# Substitutions in a minibinder against a bacterial YlxP-like protein

The target is a bacterial YlxP-like protein: MPVGLIEITMRLFGVKSLKEKRSLVRPILAKLRHDFNCAVIESDAQDSHDVFVLSAVTINTSSIEMGITLDNIFKTVEHESSLPCDVTRREIFS

The starting binder has 66 residues: DEDEDEDEDEDEDEDGEALAKARIRRFAAEAKEIVKRIAGKKDYERIMRILAPLFESIAERMLKKA

In silico complex, binder last:
């Protein structure tokens, strides 16, 4: 039963405050928790309004399905934010 | 009269170490609940052994910056 970790780094163009950052990213985290049954956290850059870094952990029954799930997590974040996102860490532990 | 309107600034002080620890605890609790829901008891221990270093790595990063 594999464990998946994905870290996504988002550049927050046009965001001028931490309050504005929170309003943008809170709905994204909630959607990930709901749609993917995953644990998510802002795992770095908490004091920056220029960057948002999230980490998501999920569990699956196969490594192939885990790869698809992590890819779909990234696509969901990218779609919901409409901001530049990069995968900065991606690991599947079996 | 106007001196009492900046209570919102206290959130920035709580964004430090205490808030980071609370967020890490919540994250670990969320992951634990997912594992309990999906895995049997035997797989739970194995999966938590994998997750523990991940939680620690994330916590170290967050607490050093808090």
């Amino acid at each position: 039963m594999p464990v998946g970790l994905i870290e996504i780094t988002m550049r927050l163009f046009g965001v001028k405050s931490l309050k504005e950052k929170r309003s943008l990213v809170r709905p994204i985290l909630a959607k990930l928790r709901h749609d993917f049954n995953c644990a998510v956290i802002e795992s770095d850059a908490q004091d920056s309004h220029d960057v948002f870094v999230l980490s998501a952990v999920t569990i699956n029954t196969s490594s192939i399905e885990m790869g698809i799930t992590l890819d779909n997590i990234f696509k969901t974040v990218e779609h919901e934010s409409s901001l530049p996102c990069d995968v900065t860490r991606r690991e599947i532990f079996s | 009269d106007e001196d009492e309107d900046e209570d919102e600034d206290e959130d920035e002080d709580e964004d430090g170490e205490a808030l980071a620890k609370a967020r890490i605890r919540r994250f670990a609790a969320e992951a634990k609940e997912i594992v309990k829901r999906i895995a049997g008891k035997k797989d739970y221990e194995r999966i938590m052994r994998i997750l523990a270093p991940l939680f620690e790595s994330i916590a170290e990063r967050m607490l050093k910056k808090a």

All structures and binding outcomes here come from a prediction model, and none has been measured.

## The nonpolar contacts and their polar rim

The first mutant is I47V, in the binder's second helix, where Ile47 touches the target's Met1, Val3 and Ile59. Computed binding is essentially unchanged, so the starting design remains the template, the best design so far and the basis for the next mutant. Valine keeps only the Val3 contact, which suggests that a slightly smaller nonpolar group is enough.

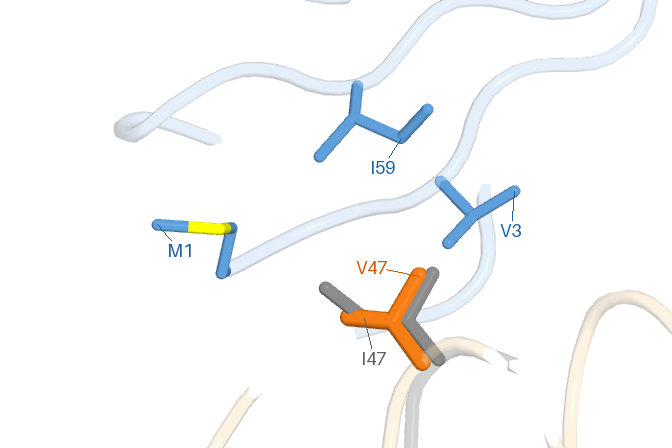
I47V beside the target's Met1, Val3 and Ile59, with the old side chain gray, the new one orange and target residues blue. Throughout, dashed lines are the polar contacts of just the one model drawn; the text counts only contacts that most of the models share.

L54Y, further along that helix, replaces a leucine lying against the target's Leu5 and Phe93. The mutant is predicted to bind far worse, and the model cannot place it reliably. A large ring with a polar hydroxyl probably fits this nonpolar spot poorly.

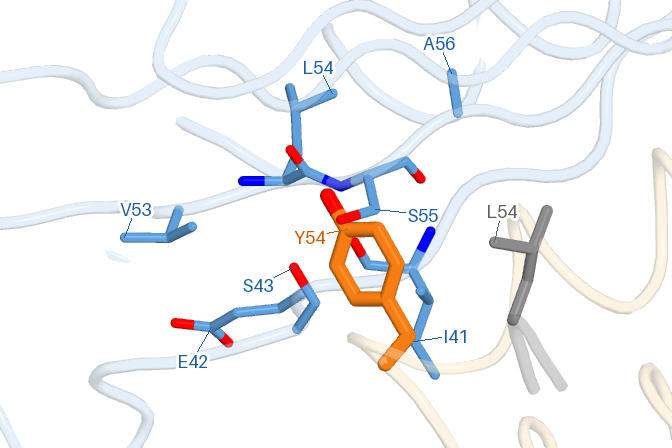
L54Y overlaid on the template's pose, near the target's Ile41, Val53 and Ser55.

E30L/R37H alters the first helix. The binder's Glu30 touches the target's Ala39 and forms a salt bridge with Arg33, while its Arg37 hydrogen-bonds to the target's Asn37. Computed binding goes down sharply, leaving no trustworthy pose. Two polar interactions are at stake, and this mutant alone cannot separate them.

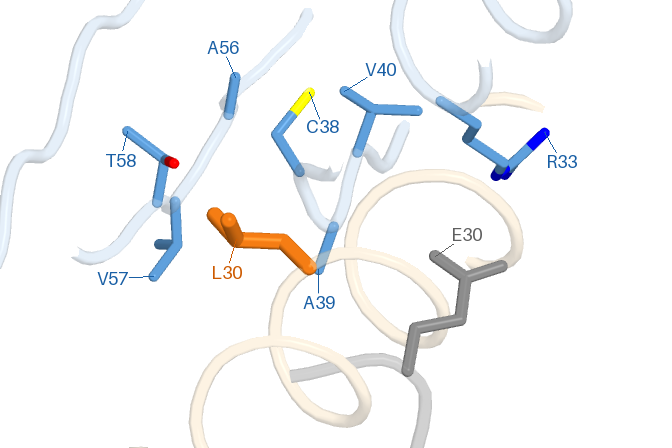
E30L overlaid on the template's pose, near the target's Arg33, Ala39 and Val40.

R37K changes only the arginine that bonds to the target's Asn37. Predicted binding holds level, and the template stays. Lysine finds no lasting partner, while the binder's Ser57 gains a hydrogen bond to the target's Arg89. The original bond appears dispensable.

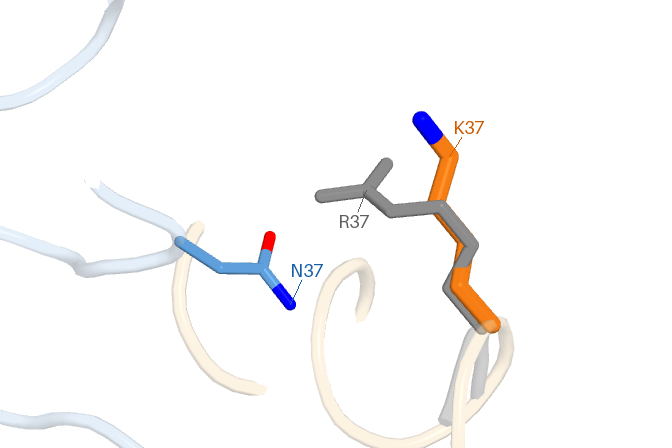
R37K beside the target's Asn37.

F27Y adds a hydroxyl to a first-helix ring that rests on the target's Ala39, Val40, Ile41 and Val57. The modelled interface deteriorates severely, and the binder's position becomes uncertain. The site may have neither room for the hydroxyl nor a partner to replace the water it would shed.

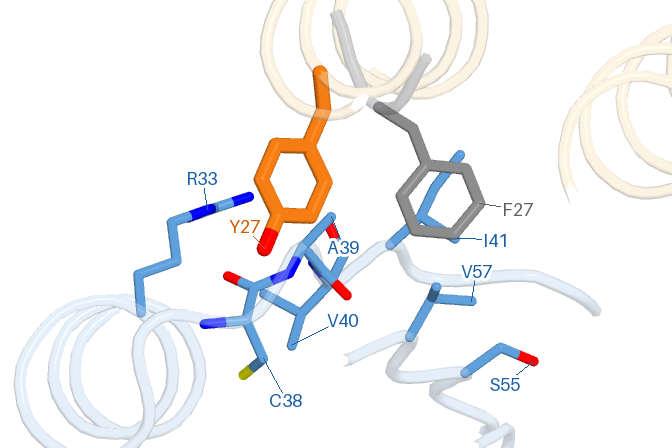
F27Y overlaid on the template's pose, near the target's Ala39, Val40, Ile41 and Val57.

I47E returns to the isoleucine touching the target's Met1, Val3 and Ile59. This substitution is predicted to diminish binding greatly, and no dependable complex emerges. Since valine is tolerated, the likely problem is burying a charge among nonpolar groups.

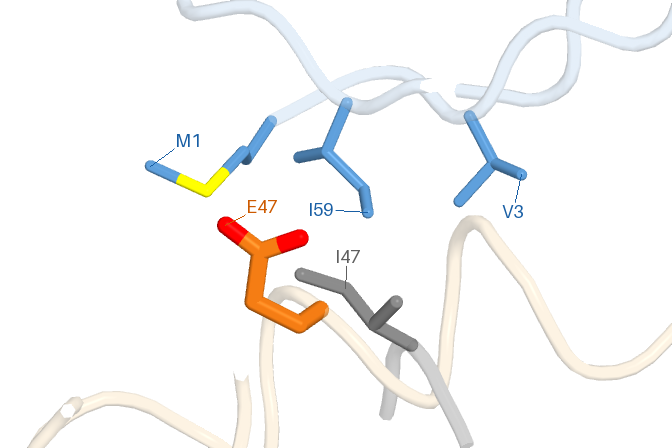
I47E overlaid on the template's pose, near the target's Met1, Val3 and Ile59.

F27W/L51I changes both the ring over the target's Ala39, Val40, Ile41 and Val57 and a second-helix leucine touching the target's Val3. The pair is far inferior by the score, with no reliable placement. An oversized ring would agree with the tyrosine result, but the altered branching at position 51 could also contribute.

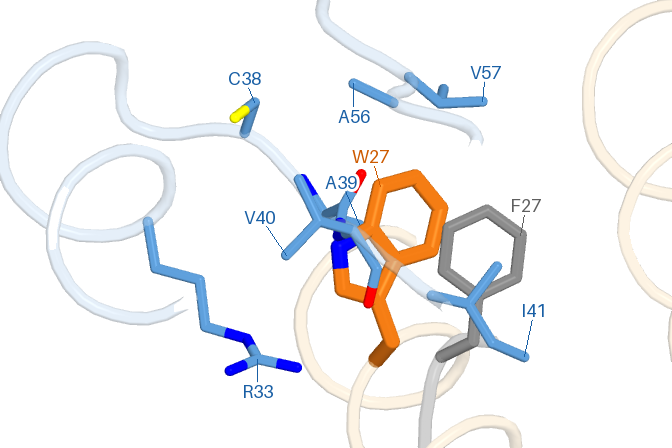
F27W overlaid on the template's pose, near the target's Ala39, Ile41 and Val57.

Next comes E30L alone, replacing the glutamate that meets the target's Arg33 and Ala39. Computed binding falls steeply, and the model settles on no convincing pose. This substitution is therefore enough to produce a drop like that of E30L/R37H, plausibly because leucine cannot pair with the target's positive charge.

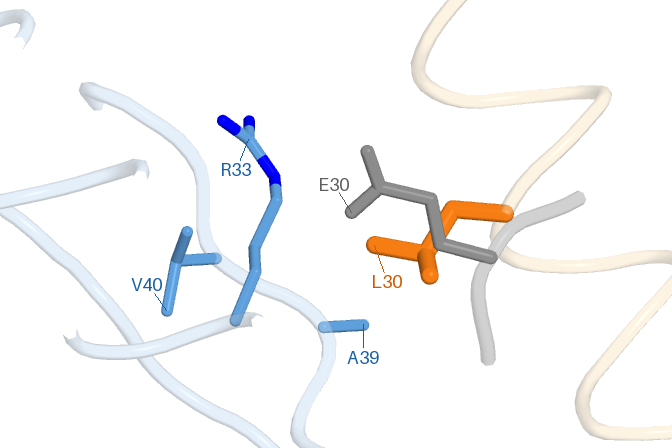
E30L overlaid on the template's pose, near the target's Arg33, Ala39 and Val40.

L54I swaps the leucine against the target's Leu5 and Phe93 for its isomer. The mutant is predicted to bind better and becomes the template. Isoleucine keeps both partners, while the binder's Ile47 loses touch with the target's Val3. These contacts do not explain the gain, though a subtly better fit is possible.

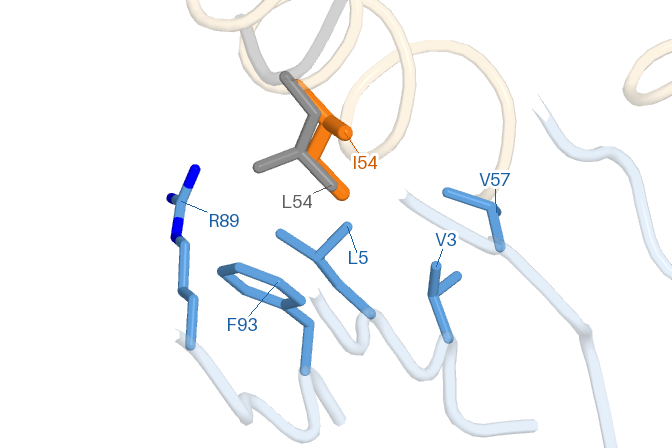
L54I among the target's Val3, Leu5, Val57, Arg89 and Phe93.

## The helix ends and the target's loops

I38T/K65S changes the far end of each helix. The binder's Ile38 now touches the target's Met1 and Ile59, and its Lys65 only grazes the target's Asp47. The modelled interface improves, and both substitutions are carried forward. Thr38 keeps both nonpolar contacts and adds a hydrogen bond to the target's Asn37, while Ser65 brushes the target's Asp44, Gln46 and Asp47. Threonine's mix of methyl and hydroxyl seems to suit its neighbors, but either substitution could be responsible.

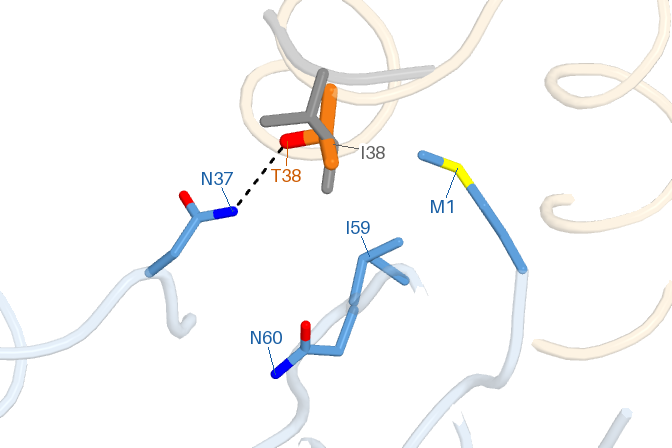
I38T beside the target's Met1, Asn37, Ile59 and Asn60.

M62A shortens a second-helix methionine that lies against the target's Ile41 and Ser43. Computed binding goes up, making this the new template. Ala62 still touches Ser43, and their backbones now share a hydrogen bond. The binder's Ser65 also meets the target's Asp44 and bonds to the backbone of Ala45, although the binder's Ile58 leaves Ser43. Removing bulk probably lets the helix end settle closer to this target loop.

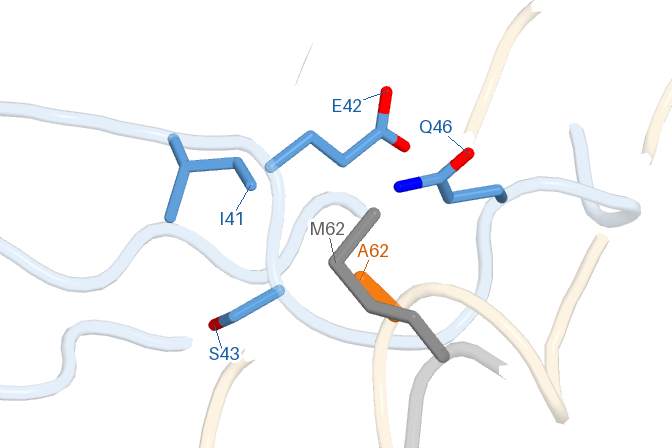
M62A beside the target's Ile41, Glu42, Ser43 and Gln46.

D9W/T38L replaces an aspartate in the binder's acidic tail, which has no lasting target contact, and the threonine that engages the target's Met1, Asn37 and Ile59. It is predicted to bind much worse. Trp9 reaches the target's Lys19, but Leu38 keeps only Ile59, and the binder's Ala62 and Ser65 lose backbone bonds to the target's Ser43 and Ala45. Leucine may fit less well than the beta-branched isoleucine and threonine, though the tryptophan cannot be ruled out.

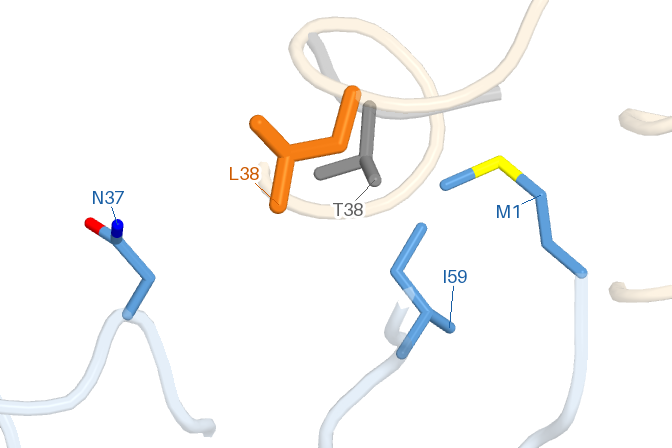
T38L near the target's Met1, Asn37 and Ile59.

E30Q/I47V revisits two binder positions. Glu30 touches the target's Ala39, pairs with Arg33 and now also bonds to the backbone of Val40, while Ile47 touches the target's Met1 and Ile59. The combination is inferior by the score. Val47 keeps both partners. Gln30 hydrogen-bonds to Arg33 but loses the salt bridge and the Val40 bond, so the missing charge is the likelier cause.

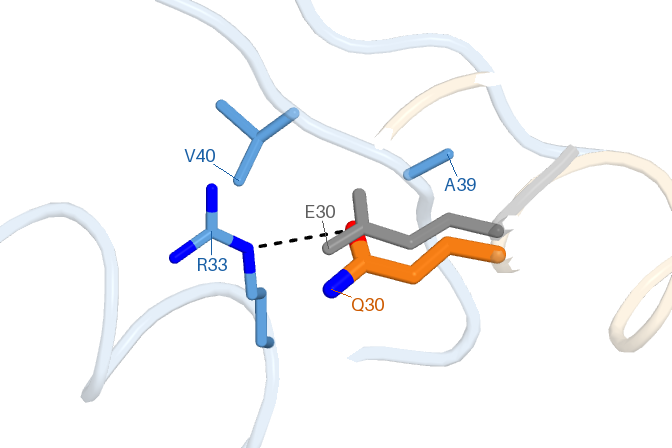
E30Q beside the target's Arg33, Ala39 and Val40.

A62P replaces the alanine that touches the target's Ser43 and bonds to its backbone. The modelled interface deteriorates badly. Proline makes no stable target contact, and the binder's Ser65 and Arg23 lose the target's Asp44 and Gln46, respectively. With its constrained ring and no backbone NH, proline probably distorts the helix end.

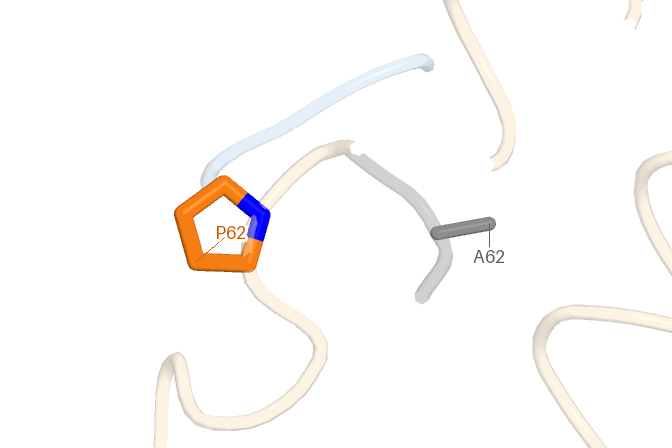
A62P with the old binder overlaid on the new pose and no target residue close enough to draw.

## The central surface and the periphery

R26Q/L51Y changes a first-helix arginine lying against the target's like-charged Arg33, and the leucine touching the target's Val3. Computed binding drops a long way. The binder shifts: Gln26 has no steady partner, Tyr51 meets the target's Phe93, and the binder's Arg23 loses the target's Ile41 and Glu42. The bulky tyrosine may force this move and outweigh any relief from repulsion, but neither substitution is tested alone.

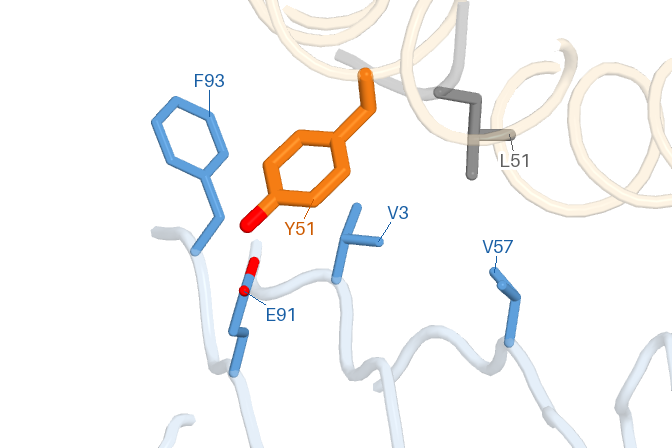
L51Y near the target's Val3, Val57, Glu91 and Phe93.

A62D puts a carboxylate in place of the alanine nestled against the target's Ser43. The mutant is predicted to bind worse. Asp62 hydrogen-bonds to the target's Gln46 but gives up Ser43, and the binder's Arg23 loses its salt bridge to the target's Glu42 and its bond to Gln46. A negative charge likely sits poorly near the target's acidic Glu42, Asp44 and Asp47.

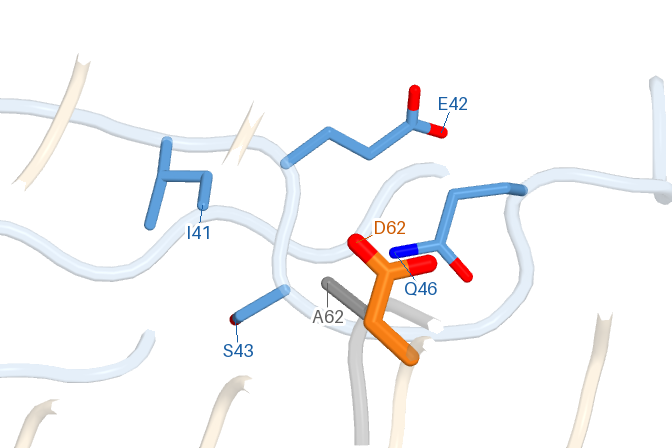
A62D beside the target's Ile41, Glu42, Ser43 and Gln46.

G16P changes a glycine at the start of the first helix that has no persistent target contact. The modelled interface is about as good as before, and the template is retained. Proline also stays clear of the target, and is generally easier to accommodate in a helix's first turn.

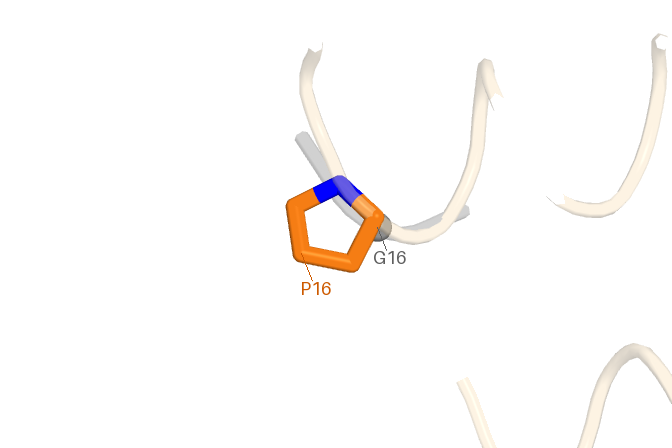
G16P, with no target residue close enough to draw.

I47V is now tried alone on the current template, where Ile47 touches the target's Met1 and Ile59. Computed binding shows no clear change, so isoleucine stays. Valine preserves both contacts, and the binder's Ala39 picks up the target's Met1. This points to E30Q as the source of the loss in E30Q/I47V.

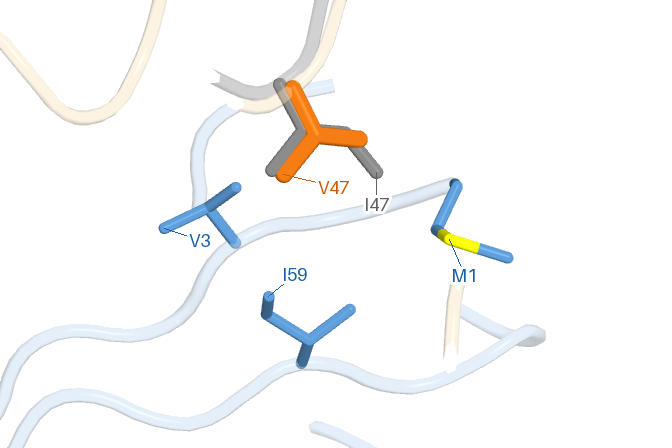
I47V beside the target's Met1, Val3 and Ile59.

I34V/S65N alters one residue in each helix. The binder's Ile34 touches the target's Asn37, Cys38, Ala39 and Ile59, while its Ser65 lies against the target's Asp44 and Ala45 and bonds to the backbone from Ala45 to Asp47. The pair is predicted to diminish binding. Val34 no longer reaches Ala39. Asn65 bonds to Asp44 and Gln46 but lacks serine's backbone network, and the binder's Ala62 loses its bond to the target's Ser43. Either a gap at position 34 or crowding at position 65 could account for the loss.

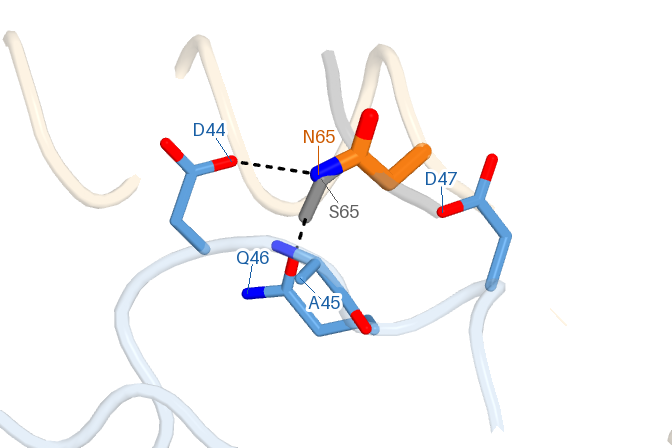
S65N beside the target's Asp44, Ala45, Gln46 and Asp47.

## The interface as a whole

The best design carries I38T/L54I/M62A/K65S and is predicted to bind far better than the starting one, with a confidently modelled interface.

Its sequence is: DEDEDEDEDEDEDEDGEALAKARIRRFAAEAKEIVKRTAGKKDYERIMRILAPIFESIAERALKSA

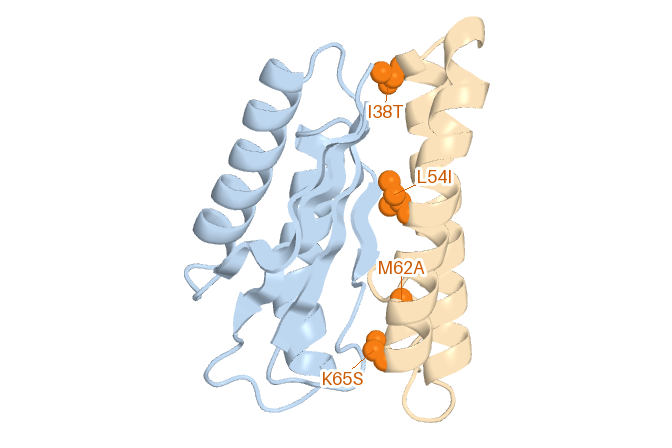
The final complex, with the target pale blue, the binder pale orange and the side chains that differ from the start as orange spheres.

The predictions favor a closely fitted nonpolar center. The binder's Phe27 covers the target's Ala39, Val40, Ile41 and Val57, and isoleucine does best of the residues tried at binder position 54, against the target's Leu5 and Phe93. Binder position 47 takes isoleucine or valine beside the target's Met1 and Ile59. The binder's Ile34 and Leu51 are worth keeping, although each is changed only as part of a pair.

At the rim, the predictions favor a negative charge at binder position 30, facing the target's Arg33. The binder's Thr38 offers both nonpolar contact and a bond to the target's Asn37, though its benefit is seen only together with Ser65. Small side chains, the binder's Ala62 and Ser65, appear to allow bonding to the target's backbone from Ser43 to Asp47. Binder positions 16 and 37 tolerate proline and lysine, respectively.

The substitutions to avoid, by these predictions, are tyrosine at binder positions 27 and 54, glutamate at 47, loss of the charge at 30, and proline, aspartate or a return to methionine at 62.